Substitutions in a minibinder against cytidine deaminase

Cytidine deaminase target: MDKRELMIVAEKAKEMAYAPYSNFKVGAALLAKDGVVFTGCNVENASYGATCCAERVAIFKAVSDGYKDFEAIAISGGKKFTYPCGICRQVLVEFNPDMRVIIGESNGELKEYKASELLPEFFGPKELK

Starting binder: GEDLVYSAKKDGQRYLVFVDVDEDGNEYPYEYYNLSKDKEVDESEVDDIDFSENSKKYRLVKV

Computed backbone of the complex, before any changes:
Amino acid sequence: MDKRELMIVAEKAKEMAYAPYSNFKVGAALLAKDGVVFTGCNVENASYGATCCAERVAIFKAVSDGYKDFEAIAISGGKKFTYPCGICRQVLVEFNPDMRVIIGESNGELKEYKASELLPEFFGPKELK
Amino acid sequence: GEDLVYSAKKDGQRYLVFVDVDEDGNEYPYEYYNLSKDKEVDESEVDDIDFSENSKKYRLVKV
Repeated sequence: MDKRELMIVAEKAKEMAYAPYSNFKVGAALLAKDGVVFTGCNVENASYGATCCAERVAIFKAVSDGYKDFEAIAISGGKKFTYPCGICRQVLVEFNPDMRVIIGESNGELKEYKASELLPEFFGPKELK
Repeated sequence: GEDLVYSAKKDGQRYLVFVDVDEDGNEYPYEYYNLSKDKEVDESEVDDIDFSENSKKYRLVKV
């Protein structure tokens, strides 16, 4: 599944978002190594620290189903490129520093990064014993 | 449940076909997207595609 196809899946996932506080819906489509795609959408909370971003929803569903090898994630937000927050960047690099992170804009333009490019010198599993 | 997504080609255009799968494994397409036109289309644009030869299949896990 290429980056444009994965973005379409992410755009569809956005519609299920629970975003009553910001009115900013985000969708995510996570491509696992075995050709399985997991979707996520943001789930806001009145206590903002309890909010879960679309990326984390998709990854946590996948891990709960026994999938840990991720190739790419597409993130669909508003009119402009929607970048993952610092917490979500840390979650992405935990599973694959080389994961392709695909960000879209409403004009159809796509950008692609490695997860490690979004979080240089990241704290990873090898830092723990 | 799990759905399927087919990435398919026809006449130089690319499509995504979203498919519901029942308990018996029967496939029920429910949405068709033309990537070349960047819009949802109806079944008539893809009903003659041989998906066994002209597509890739992905499992879609929605909740």

All structures and changes in binding described here are computed predictions, not measurements.

1. R14Q with F18Q was strongly disfavored by the calculation, and no reliable complex emerged. In the starting design, the first parent sequence, both residues sat on strand 2: R14 formed a salt bridge with target D2, and F18 lay against V9 and K12 of the target helix. Glutamine has neither the charge nor the hydrophobic ring, so either loss could have been responsible.

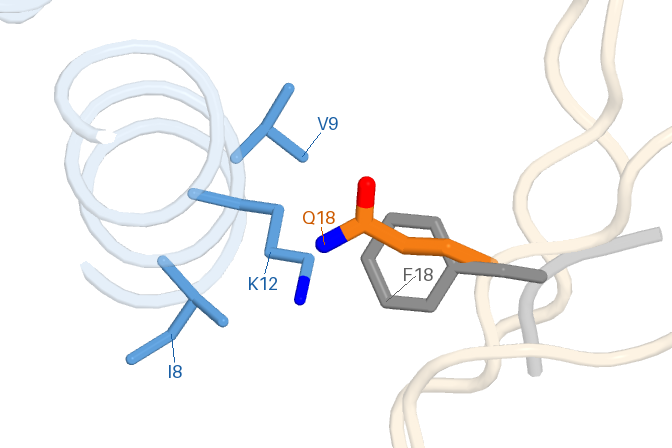
F18Q beside target I8, V9 and K12, with the old side chain in gray, the new one in orange and target residues in blue. Here and below, any dashes link polar atoms that lie close in one sampled model; the text counts only contacts that most of the models share.

2. L16F, L35I, L60M and V61I together came out far behind in the prediction, with the binding mode uncertain. Binder L16 had rested on target E5 and I8, and loop residue L35 on R4 and E5. On strand 5, L60 had covered target V37, while V61 met F38 and made backbone hydrogen bonds with V37 and T39. All the replacements were hydrophobic, which suggests that shape mattered somewhere in this set.

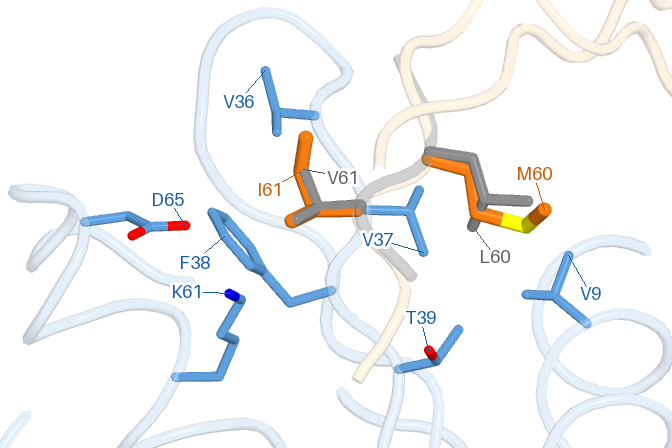
V61I and L60M with target V9, V36, V37, F38, T39, K61 and D65.

3. D20E with F51Y was predicted to be roughly neutral, and the parent sequence was kept. Neither binder position, 20 on strand 2 or 51 in a loop, had a lasting contact with the target before or after. An extra methylene and an extra hydroxyl presumably had little to act on.

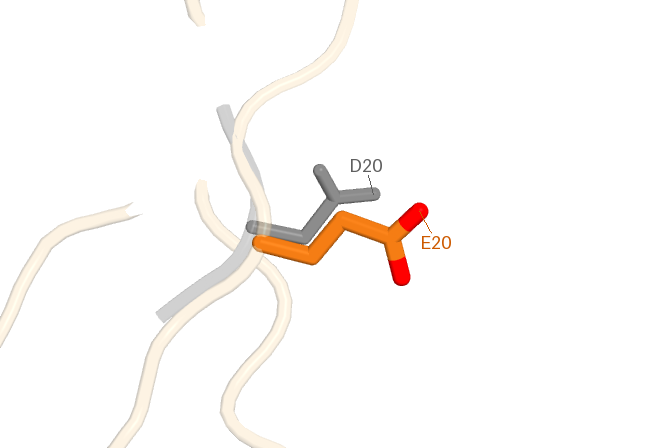
D20E, with no target residue near enough to be drawn.

4. With S7K, L16R, R59W and V61F, computed binding went down sharply and the binder could not be placed reliably. S7, on strand 1, had hydrogen-bonded to target E5. Binder R59 had paired its backbone with target G35 and V37, leaned on V36 and hydrogen-bonded to Y67. Longer, charged side chains at 7 and 16 may have fitted poorly against the helix, or the new rings at 59 and 61 may have disturbed the strand pairing.

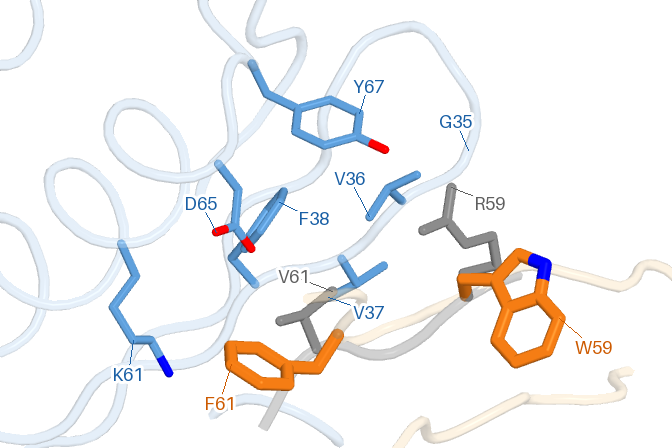
V61F and R59W, laid onto the earlier design's pose, with target G35, V36, V37, F38, K61, D65 and Y67.

5. L16I with Y58K was predicted to be highly deleterious, leaving no dependable docking arrangement. Binder Y58, on strand 5, had lain against target M1 and G35 and hydrogen-bonded to the M1 backbone, a dual role that flexible lysine would probably fill poorly. Isoleucine also moved the branch point of the side chain facing target E5 and I8, so the tyrosine cannot be singled out.

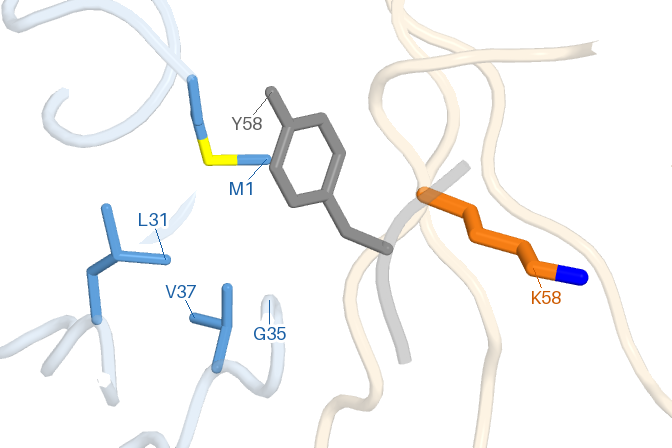
Y58K, laid onto the earlier design's pose, with target M1, L31, G35 and V37.

6. The candidate with L35F, R59D, K62E and V63A fell far behind in the prediction and had no well-defined position on the target. Binder tail residues K62 and V63 had only grazed target K61, with K62 also brushing T39. The likelier causes were the bulkier ring facing target R4 and E5, or the short aspartate at 59, which has poor strand propensity and little of arginine's reach toward target V36 and Y67.

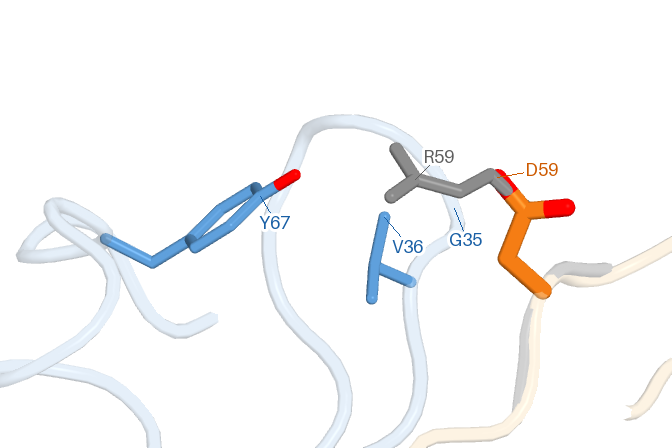
R59D with target G35, V36 and Y67.

7. L60A with V63A was predicted to diminish binding greatly, and the modelled complex became unreliable. Both substitutions trimmed a hydrophobic side chain to a methyl group. Since binder V63 had hardly met target K61, whereas L60 sat on target V37 within the paired strand, lost packing at 60 is the more plausible explanation, although it was not tested alone.

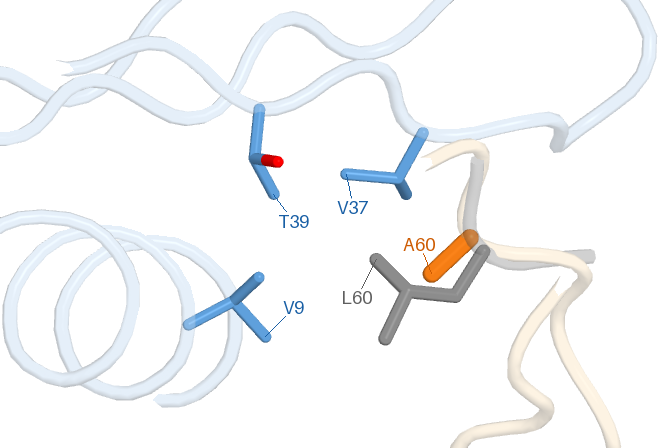
L60A with target V9, V37 and T39.

8. For R14V with Y33L, computed binding dropped steeply, with no trustworthy arrangement of the two chains. Valine could not replace the salt bridge from binder R14 to target D2. On strand 3, leucine replaced the broad ring that Y33 had laid on target I8. The pair may therefore have weakened both charge pairing and packing along the target's N-terminal segment.

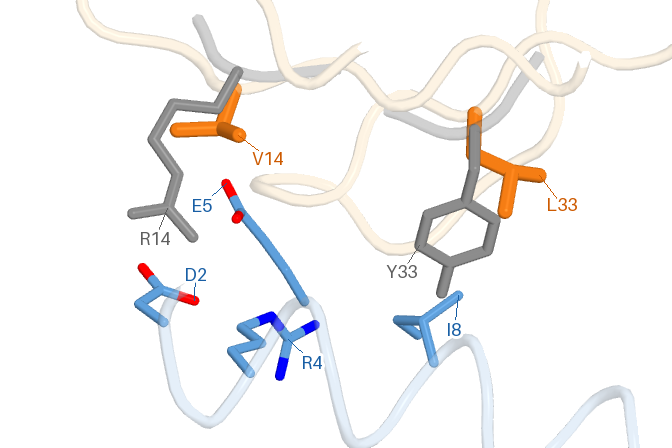
R14V and Y33L with target D2, R4, E5 and I8.

9. E31K with L60F was heavily disfavored by the calculation, which did not settle on a binding mode. Binder E31, on strand 3, had lain along target K12 and formed a salt bridge with it. Lysine would turn that attraction into repulsion, while phenylalanine at 60 offered target V37 a stiffer, differently shaped partner. Either could have contributed.

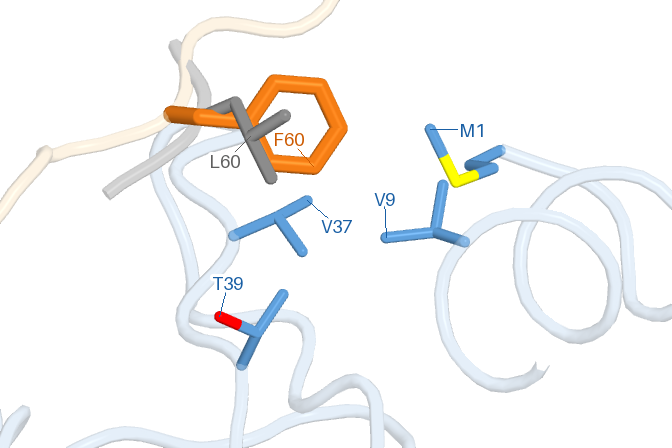
L60F with target M1, V9, V37 and T39.

10. L16G with K62L came out well behind in the prediction, and the binder's placement was doubtful. Glycine removed the whole side chain that had met target E5 and I8, and it also tends to destabilize β-strands. That seems a better explanation than the change at binder K62, which had been only marginally in contact.

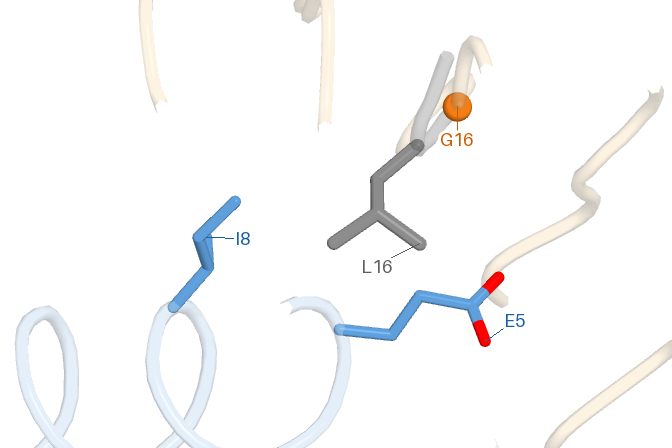
L16G with target E5 and I8.

11. Combining F18R, L35Y, D38V and R59Q was predicted to be severely deleterious, and no credible complex resulted. Arginine at 18 put a positive charge where a ring had met target V9 and K12. Valine removed the acid with which D38, on strand 4, had paired with target R4. With the binder's contacts at 35 and 59 altered too, the result could not be assigned to one position.

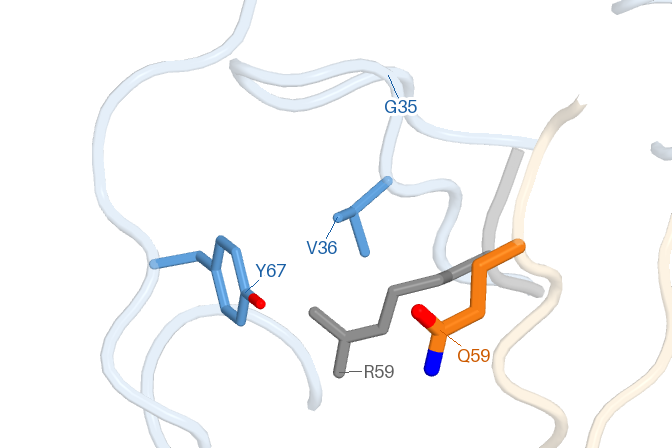
R59Q with target G35, V36 and Y67.

12. V5I with E40D was predicted to boost binding, and this candidate became the parent sequence. On strand 1, V5 had touched target M1, and the larger isoleucine reached V9 as well. On strand 4, E40 had lacked a steady partner, whereas the shorter aspartate formed a salt bridge with target K12. These gains apparently outweighed a lost backbone hydrogen bond between binder V61 and target T39, though their separate shares are unknown.

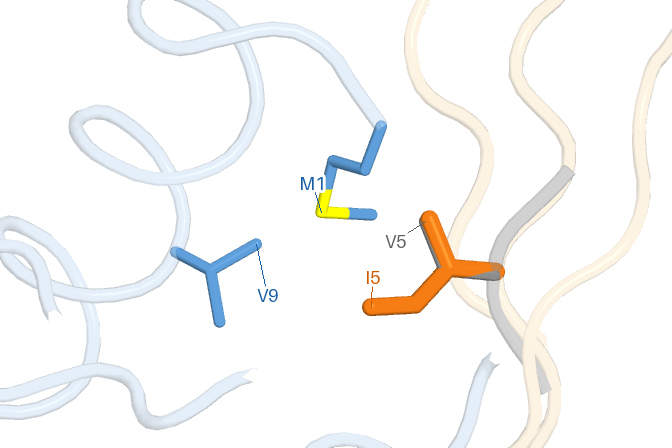
V5I with target M1 and V9.

13. D38L with L60R was disfavored by the calculation, and the parent sequence stayed. Leucine at 38 gave up the salt bridge to target R4 for glancing contacts with R4, I8 and G108. Arginine at 60 still lay on target V37 and added T39. Elsewhere, binder L35 gained target I8 but lost a backbone hydrogen bond to R4, while binder F18 lost target V9 and binder R59 lost target V36. The missing charge pair and looser packing plausibly explain the decline.

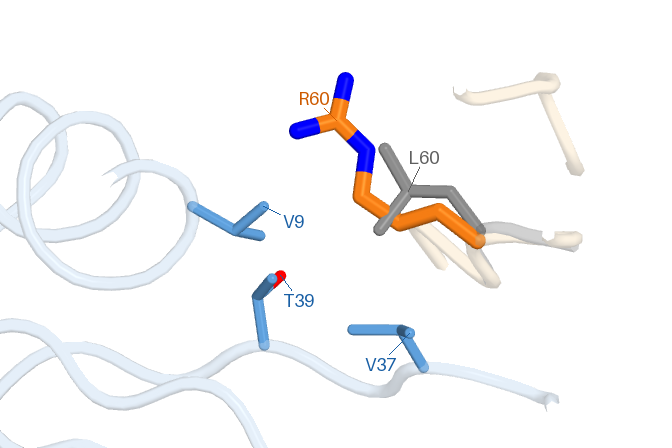
L60R with target V9, V37 and T39.

14. With E31D and V61M, computed binding went up, and both were carried into the parent sequence. Aspartate kept the salt bridge to target K12, though with less packing against it. Methionine retained the backbone bond to target V37 and the contact with F38, and also reached V36, probably helped by its long, flexible chain. Binder R59 lost its hydrogen bond to target Y67, but binder E2 no longer sat near the like-charged target D65, which may also have helped.

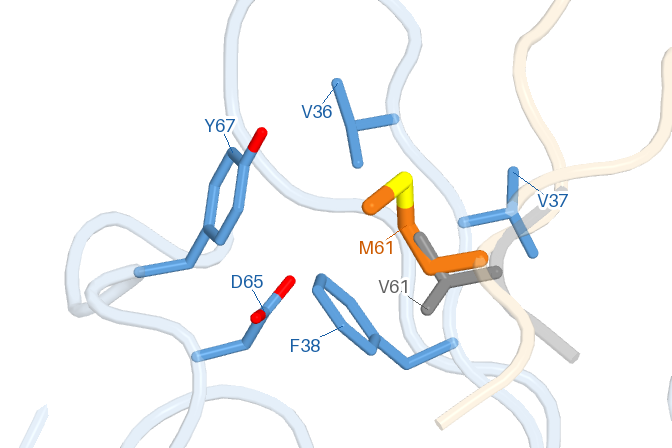
V61M with target V36, V37, F38, D65 and Y67.

15. I5H, L16K, L60Y and V63K were together predicted to diminish binding drastically, and the docking was no longer dependable. Binder I5 had met target M1 and V9, L16 had met E5 and I8, and L60 had met V37. In this parent sequence, V63 also rested on target K61 and D65. Making all these aliphatic residues more polar probably compromised the hydrophobic fit.

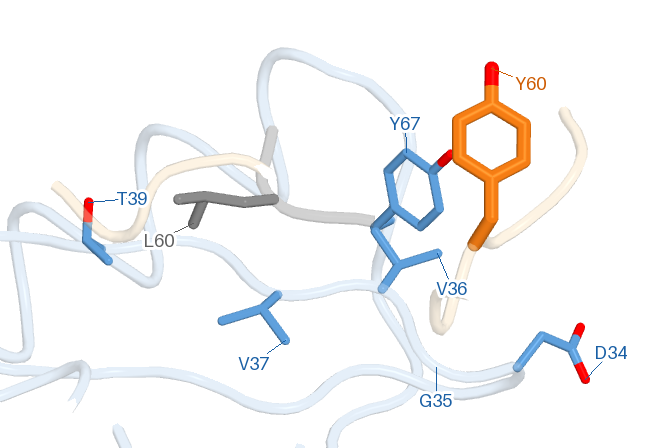
L60Y, laid onto the earlier design's pose, with target D34, G35, V36, V37, T39 and Y67.

16. K10L, Y32V, S36T and D47E came out ahead in the prediction, giving a new parent sequence. Binder positions 10 and 32 lay on strands 1 and 3, and 36 and 47 in loops. None engaged the target consistently before or after, so the contacts do not explain the gain. An effect on the binder's own fold is possible but unproven.

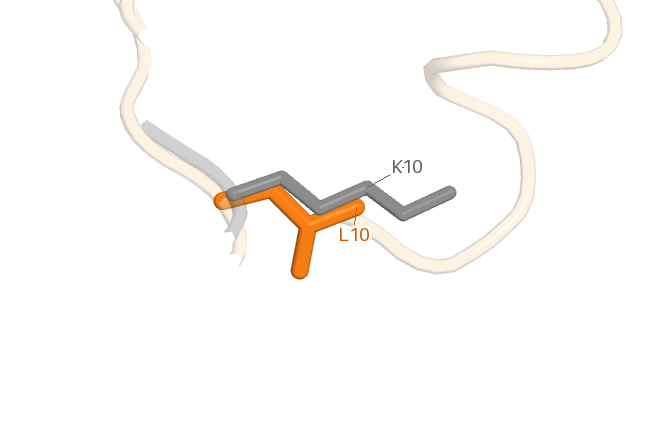
K10L, with no target residue close enough to be shown.

17. The calculation strongly disfavored R14M, L16F, D31K and V63I, yielding no convincing complex. Binder R14 had by now paired with both target D2 and E5, and methionine could form neither salt bridge. D31K again set a positive charge opposite target K12, and L16F again enlarged the side chain over target E5 and I8. Any of these seems a likelier cause than the change at binder V63, which only skimmed target F38 and K61.

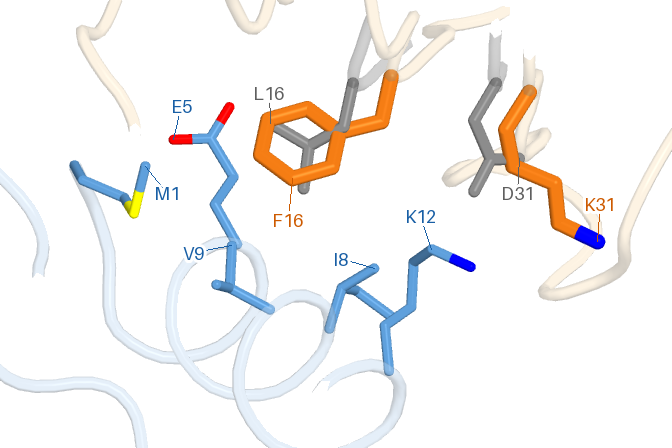
L16F and D31K with target M1, E5, I8, V9 and K12.

18. N34S with S52K was predicted to be deleterious and was not kept. Neither original residue had a steady target contact. Serine at 34, on strand 3, just brushed target R4, and the loop lysine found no partner. Binder F18 gained target I8, but binder I5 lost target V9 and binder D40 lost its salt bridge to target K12, suggesting an indirect effect on the interface.

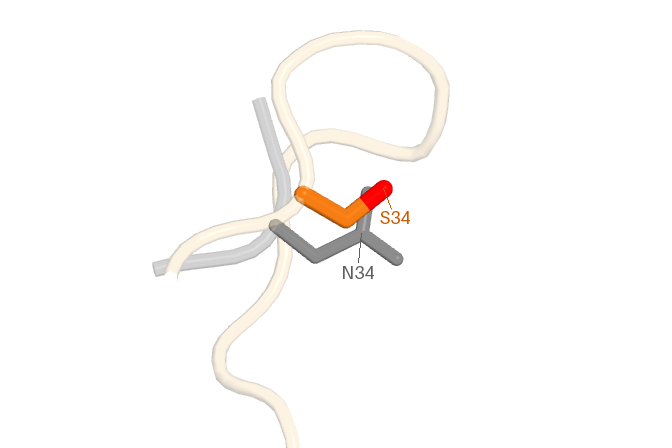
N34S, with no target residue near enough to be drawn.

19. N34S with E53K left computed binding about level, so the parent sequence stood. Neither position held a contact with the target before or after, and binder L35 merely exchanged target E5 for I8. Because N34S was tolerated here, the preceding decline more likely involved S52K or that particular combination.

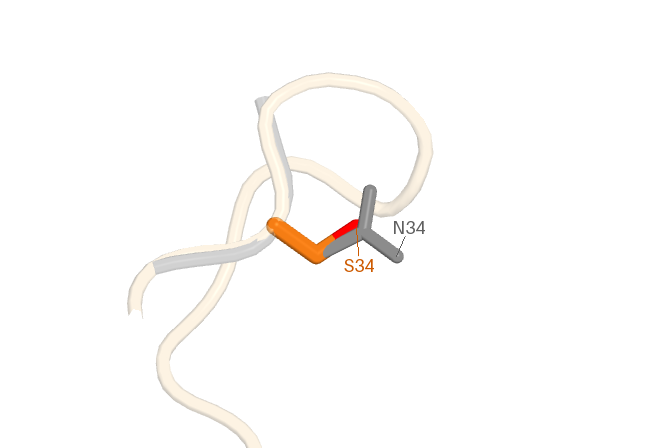
N34S, with no target residue within drawing range.

The best design was candidate 16, which carried V5I, K10L, E31D, Y32V, S36T, E40D, D47E and V61M. It came out far ahead of the starting design in the prediction, and its interface was modelled with confidence.

Its sequence: GEDLIYSAKLDGQRYLVFVDVDEDGNEYPYDVYNLTKDKDVDESEVEDIDFSENSKKYRLMKV

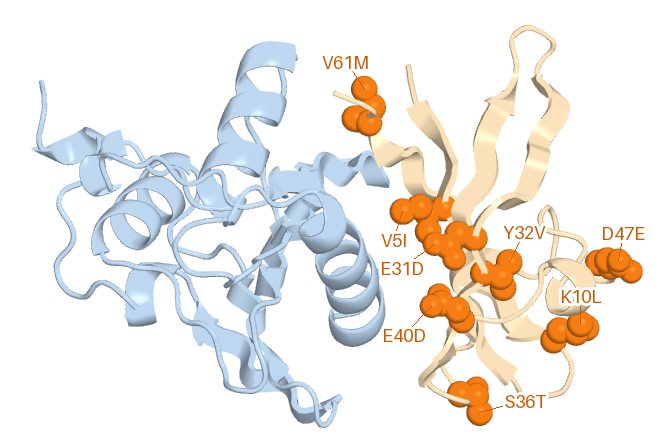
The whole final complex, with the target in pale blue, the binder in pale orange and side chains that differ from the start as orange spheres.

The predictions favor a binder that covers the target's N-terminal helix with hydrophobic side chains and surrounds them with complementary charges. In the best design, I5 met target M1 and V9, L16 met E5 and I8, F18 met V9 and K12, Y33 met I8, and L35 met R4 and E5. The favored polar partners were arginine at 14 for target D2 and E5, serine at 7 for E5, an acid at 38 for R4, and aspartates at 31 and 40 for K12.

They also favor a strand that pairs with target G35 and V37 through the backbone of binder R59 and M61. Along it, the preferred side chains were tyrosine at 58 for target M1 and G35, leucine at 60 for V37, and methionine at 61 for V36 and F38.

On these predictions, the things to avoid are positive charge facing target K12, removal of the salt bridges at binder 14 and 38, and shrinking the hydrophobic contacts. Every candidate that replaced binder L16, R59 or L60 also fell behind in the calculation. Substitutions always came in groups, however, so these are inferred preferences rather than proven requirements of single positions.